Point mutations in a minibinder against a Bacillota glutaredoxin domain-containing protein

A phenylalanine on a helix of the target, a glutaredoxin domain-containing protein from Bacillota, marked the site examined here. It formed a hydrophobic patch with a nearby isoleucine and leucine, bordered by loops and charged helical residues. An 85-residue minibinder against this site was varied stepwise, each mutation being made on the current lead and compared with it. All structures were computer models, and the effects on binding were predicted from them rather than measured.

Target sequence: MQTRIADRKKFFKRKELHMKVVMYGTKACPDCVEAEEILKEKGIQYLYMEFSDNIGYLKRFLTLRDTNPIFDEVKENHWVGVPCFQFQDGSLSLDIDEVVKRAEEEA

Starting binder sequence: DNYDFSDPNFRKQLKDILISLLKDRFKSSEEAVKYLEEKIKKSENEQLKDFLEVLKRFFGEMYESEEDRREFIGNLLKRIFGINQ

The two are predicted to dock like this:
């Protein structure tokens, strides 16, 4: 009986947990704080790779920043490039409005 | 990705460095980077060197803000050591 109950919880959990986007950033950045609030308000499922929680998330972000041309202007202006969003297909955006638009189109 | 924060040598040295960064009010990213470079060069601890290299890149390649650096360091101290600053 307990195994059946656990299996049903797994099924509902998988169906309800749609991670739409990974967010890279830090709570020391006001734009990141605002972006997380927008994701929550819109009900968008996300995984927050917050740099002070785990420096390994910062290492992952730096690799993205090193290898993606969307950061060219960011580097020229000496900006961090956060918040940064990665969709399930691996594509990146630095624009919370694009994230919201994609989420609304999928719904 | 996996740092052993229970290693007493790594833990102590990291804590001392983060507290120093917070207290010494480095005015520029360049000054923070120079401090981190010195600590990396003197360290015999590979975990510490790896951690500090990541931090050095973060502070050195990005637009400097003393306030943002201090808040980030404070968040690290809270997360890793339970220290509220």
């Amino acid at each position: 009986m307990q195994t059946r109950i656990a299996d049903r919880k797994k099924f509902f959990k998988r169906k309800e947990l749609h991670m739409k986007v990974v967010m890279y950033g830090t709570k020391a950045c006001p734009d990141c704080v605002e972006a997380e609030e927008i994701l929550k308000e819109k009900g968008i499922q996300y995984l927050y790779m917050e740099f002070s929680d785990n420096i390994g998330y910062l290492k992952r972000f730096l690799t993205l920043r090193d290898t993606n041309p969307i950061f060219d202007e960011v580097k020229e202006n000496h900006w961090v490039g956060v918040p940064c969003f990665q969709f399930q297909d691996g594509s990146l955006s630095l624009d919370i409005d694009e994230v919201v638009k994609r989420a609304e189109e999928e719904a | 990705d996996n740092y052993d924060f229970s290693d007493p040598n790594f833990r102590k040295q990291l804590k001392d460095i983060l507290i120093s960064l917070l207290k010494d009010r480095f005015k520029s990213s360049e000054e923070a980077v120079k401090y981190l470079e010195e600590k990396i060069k003197k360290s015999e601890n590979e975990q510490l060197k790896d951690f500090l290299e990541v931090l050095k890149r973060f502070f050195g390649e990005m637009y400097e803000s003393e306030e943002d650096r201090r808040e980030f360091i404070g968040n690290l101290l809270k997360r890793i050591f339970g220290i509220n600053q």

Step 1. F72W, in binder helix 4, was predicted to weaken binding greatly. The original phenylalanine had rested against target T26, F51 and S52, whereas the variant could not be placed on the target with confidence. The larger indole may not have fitted between the target's loop and helix.

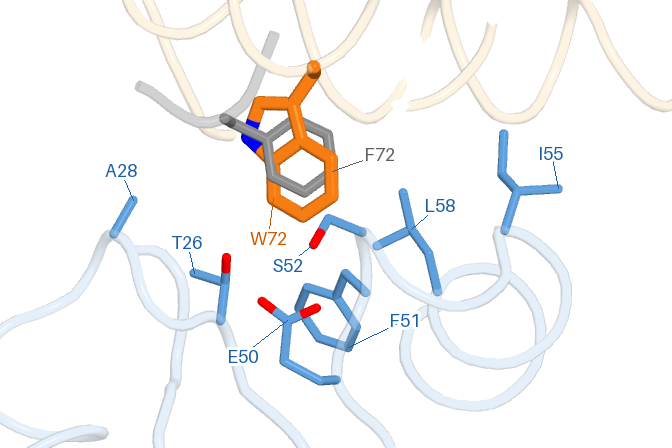
F72W near target T26, F51 and S52, with the old side chain in gray, the new one in orange and target residues in blue. In every panel, a dashed line is a polar contact in that particular model; some don't hold up in repeat predictions, and the text doesn't count them.

Step 2. Predicted binding weakened with L76F, one turn further along helix 4. The leucine had touched target S52, and the phenylalanine reached both S52 and I55. The added contact brought no benefit, perhaps because a rigid ring suited this space less well than a branched aliphatic chain.

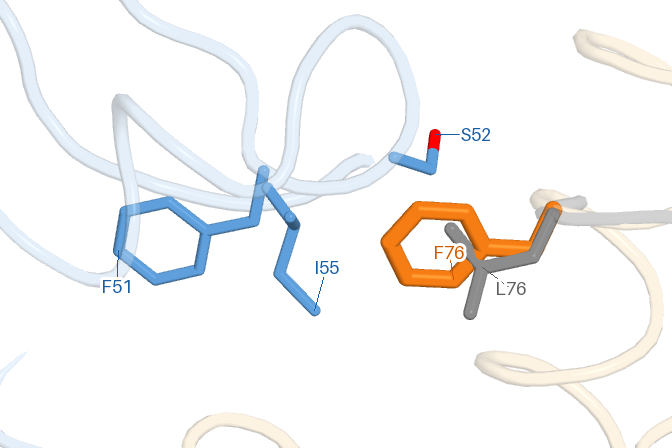
L76F beside target F51, S52 and I55.

Step 3. L76S was predicted to weaken binding sharply. Serine made no lasting contact with the target, and its neighbours rearranged: binder N75 moved from target K27 to hydrogen-bond with S52, binder D68 replaced E71 against target A28, and binder F72 lost target T26. Together with step 2, this suggested that a medium-sized hydrophobic residue helped seat helix 4.

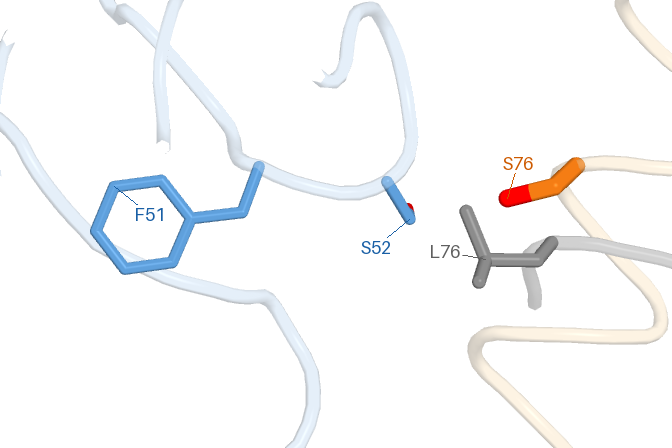
L76S with target F51 and S52.

Step 4. In binder helix 3, R57N caused a large loss of predicted binding. Arginine had lain against target L62 and formed a salt bridge with D66, and the variant had no reliable bound arrangement. Asparagine, being short and neutral, probably could supply neither interaction.

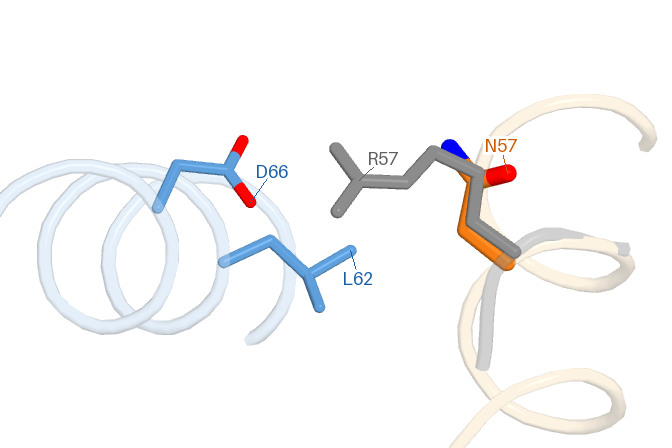
R57N laid onto the earlier design's pose, with target L62 and D66.

Step 5. D50T, also in helix 3, was predicted to weaken binding substantially. The mutation removed the carboxylate that had paired with target K59, and the binder's position became uncertain. That charge pair may have helped hold the helix in register.

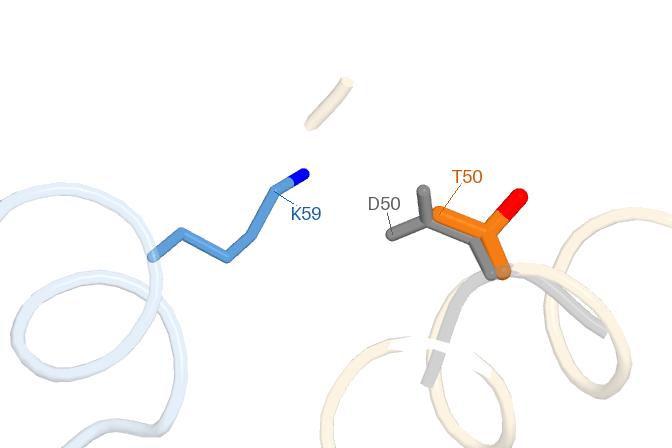
D50T superimposed on the earlier design's pose, near target K59.

Step 6. Modelled binding was much weaker with Y63T, in the loop between binder helices 3 and 4. Tyrosine had leaned on target H78, but threonine found no consistent partner. The shorter side chain was probably unable to span the gap between the two loops.

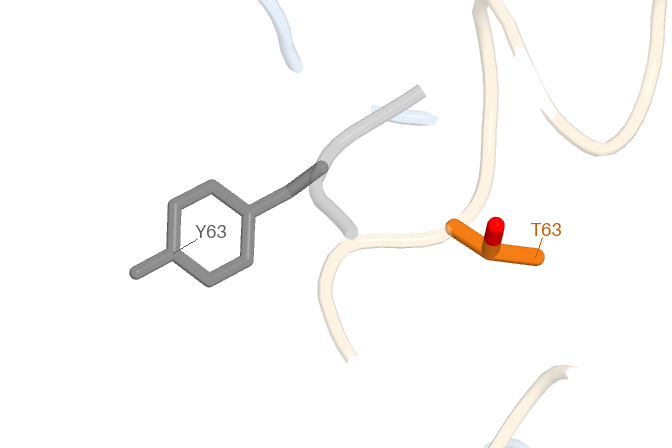
Y63T, with the old binder laid onto the new pose.

Step 7. R79K, in helix 4, was predicted to strengthen binding. Arginine had both touched target D53 and formed a salt bridge with it, while lysine kept the contact without the bridge. These contacts did not explain the gain. R79K was carried forward in the current lead.

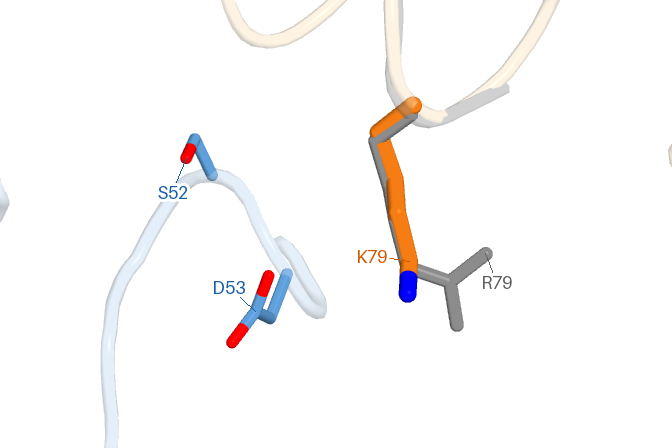
R79K beside target S52 and D53.

Step 8. Adding V54Y in helix 3 severely weakened predicted binding. The valine had nestled among target I55, L58 and K59, and no dependable placement emerged with tyrosine. A bulky ring probably could not be accommodated where the two helices approached so closely.

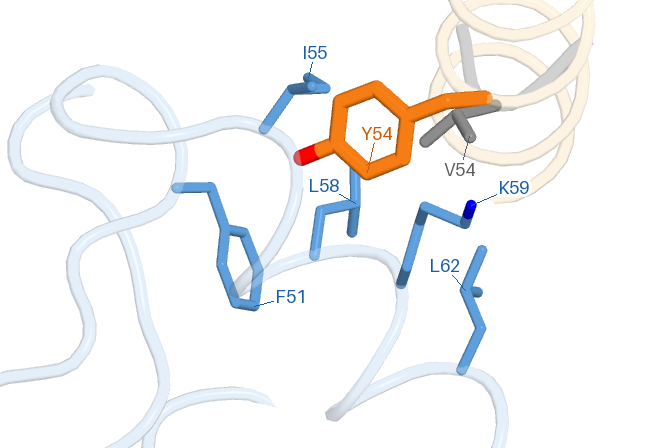
V54Y laid onto the earlier design's pose, among target I55, L58 and K59.

Step 9. At the next binder position, L55Y was predicted to weaken binding. Leucine had only grazed target I55, whereas tyrosine lay against I55 and L58, and binder Y3 gained a hydrogen bond to target K59. However, binder F72 lost target I55 and binder N75 lost target K27, so the ring may have gained its contacts at the expense of helix 4.

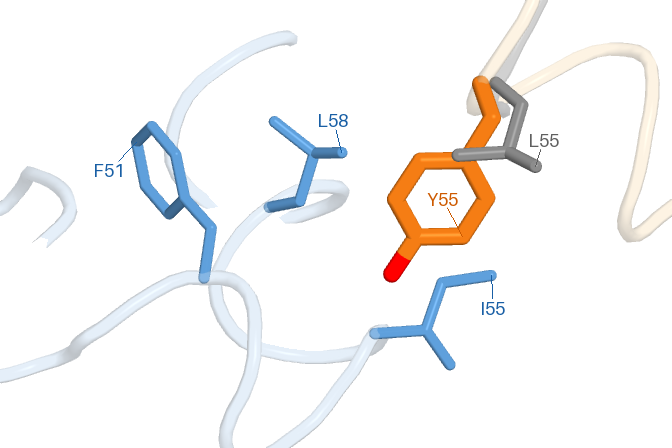
L55Y facing target F51, I55 and L58.

Step 10. Computed binding fell steeply with R57F. Arginine had contacted target L62 and paired with D66, although it also sat near the like charge of target R65. Phenylalanine would have avoided that repulsion, yet the variant gave no trustworthy complex, suggesting that hydrophobic bulk could not replace the salt bridge.

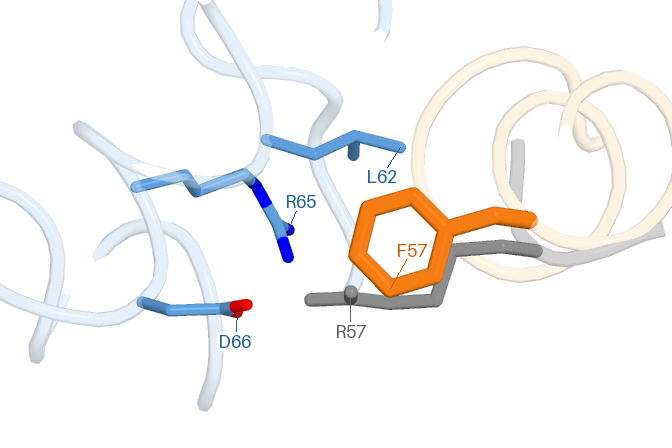
R57F overlaid on the earlier design's pose, with target L62, R65 and D66.

Step 11. F58M, in helix 3, was predicted to weaken binding. The ring had pressed against target F51 and L58, but methionine held no stable contact. The binder shifted, its F72 leaving target T26 and S52 and its R57 moving away from target R65. A flexible chain apparently braced the hydrophobic patch less well than a flat ring.

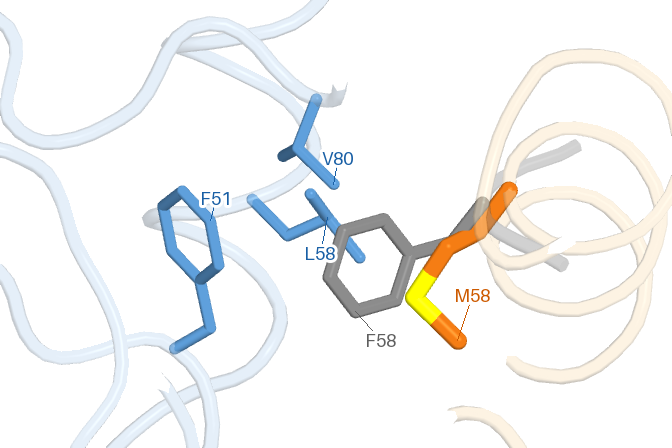
F58M with target F51, L58 and V80.

Step 12. With N75W in helix 4, binding was predicted to be far weaker. Both side chains touched target K27, and binder K79 gained a salt bridge with target D53, so the contacts did not account for the loss. The indole may have been too bulky for this polar edge.

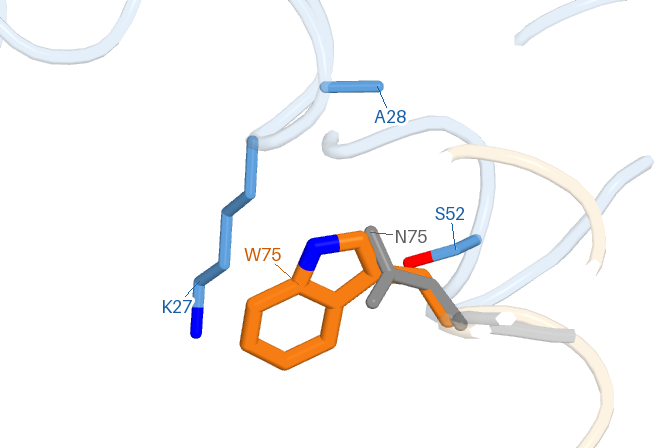
N75W near target K27, A28 and S52.

Step 13. D68F, early in helix 4, strengthened predicted binding. Aspartate had merely brushed target A28 and P30, while phenylalanine settled against T26, A28 and C29. In the adjoining binder loop, Y63 gained packing and a backbone-to-backbone hydrogen bond with target H78, and binder E64 reached target V80. The ring probably covered the uncharged residues of the target loop better than a carboxylate, which is costly to remove from water. The current lead became D68F/R79K.

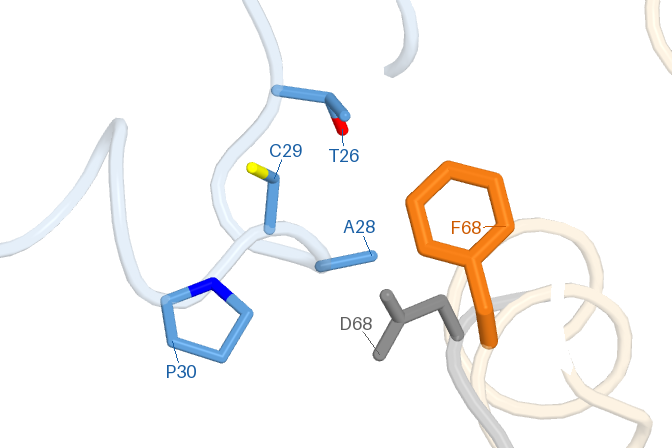
D68F beside target T26, A28, C29 and P30.

Step 14. F58W was predicted to weaken binding. Tryptophan met the same target residues as phenylalanine did in this lead, F51, L58 and V80, and only the contact between binder D1 and target G56 disappeared. Those changes explained little, although together with step 11 the result suggested a preference for the size and shape of a phenyl ring.

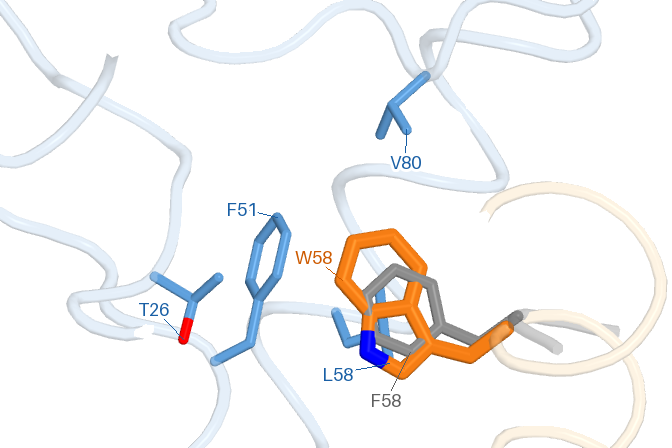
F58W among target T26, F51, L58 and V80.

Step 15. R57F, now made on D68F/R79K, greatly weakened modelled binding. The arginine that had contacted target L62 and D66 was gone, and again the binder could not be positioned reliably. The extra packing from binder F68 apparently did not compensate.

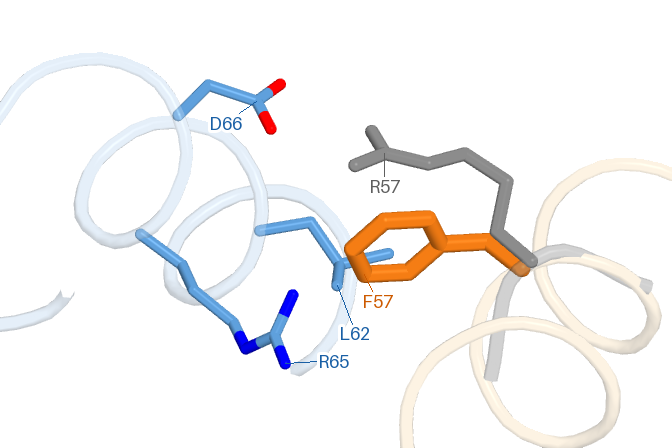
R57F laid onto the earlier design's pose, beside target L62, R65 and D66.

Step 16. D50N was predicted to weaken binding by a wide margin. Asparagine lost the salt bridge to target K59 and made no persistent contact. Binder L55 gained target I55, and binder K79 gained target S52 and a salt bridge to D53, but binder D1, E64 and F72 lost target G56, V80 and S52, respectively. Because asparagine is close to aspartate in size, this result and step 5 pointed to the negative charge as the important feature.

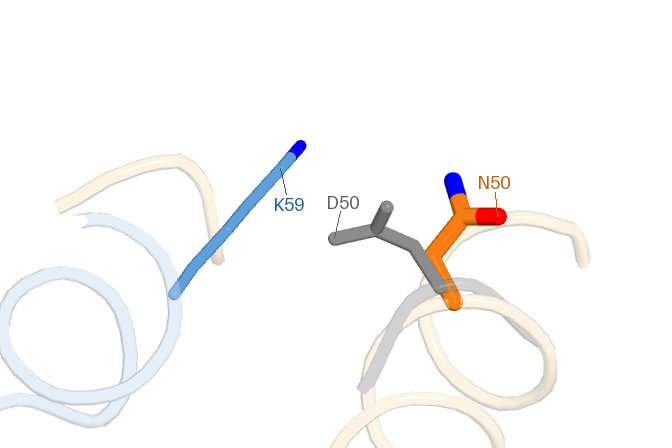
D50N near target K59.

Step 17. E71K, in helix 4, left predicted binding essentially unchanged. Glutamate and lysine both lay against target A28, presumably through their methylene groups, so the terminal charge seemed to matter little. The mutation was not kept.

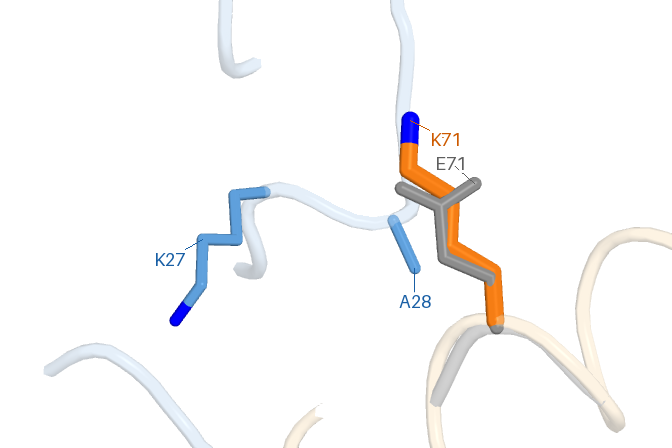
E71K with target K27 and A28.

The best design overall was D68F/R79K, which had a confidently modelled interface and was predicted to bind far more strongly than the starting design.

Final binder sequence: DNYDFSDPNFRKQLKDILISLLKDRFKSSEEAVKYLEEKIKKSENEQLKDFLEVLKRFFGEMYESEEFRREFIGNLLKKIFGINQ

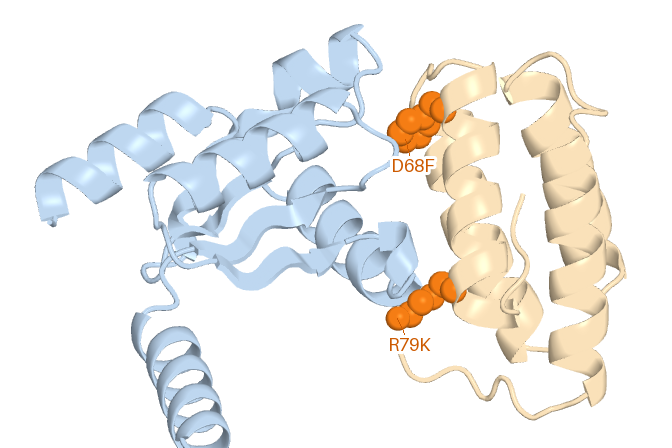
The final complex, with the target in pale blue, the binder in pale orange and the D68F/R79K side chains as orange spheres.

The predictions favored a closely fitted hydrophobic core over target F51, I55 and L58. On the binder, this meant a compact valine at 54, phenylalanines at 58 and 72, and leucine at 76. They also favored aromatic residues against the target's loops, with binder F68 on target T26, A28 and C29, and binder Y63 on target H78. Two charge pairs flanked the core, calling for an acidic residue at binder position 50 opposite target K59, and arginine at 57 to lie across target L62 and reach D66. Lysine was preferred to arginine at binder position 79, while position 71 accepted either glutamate or lysine.

The predictions disfavored neutralizing either charge pair, shortening binder residues 63 or 76, replacing the ring at 58 with a flexible chain, and placing larger aromatic residues at 54, 55, 58, 72, 75 or 76. Among the positions tested, added bulk helped only at 68, where a ring replaced a charged side chain that had scarcely engaged the target.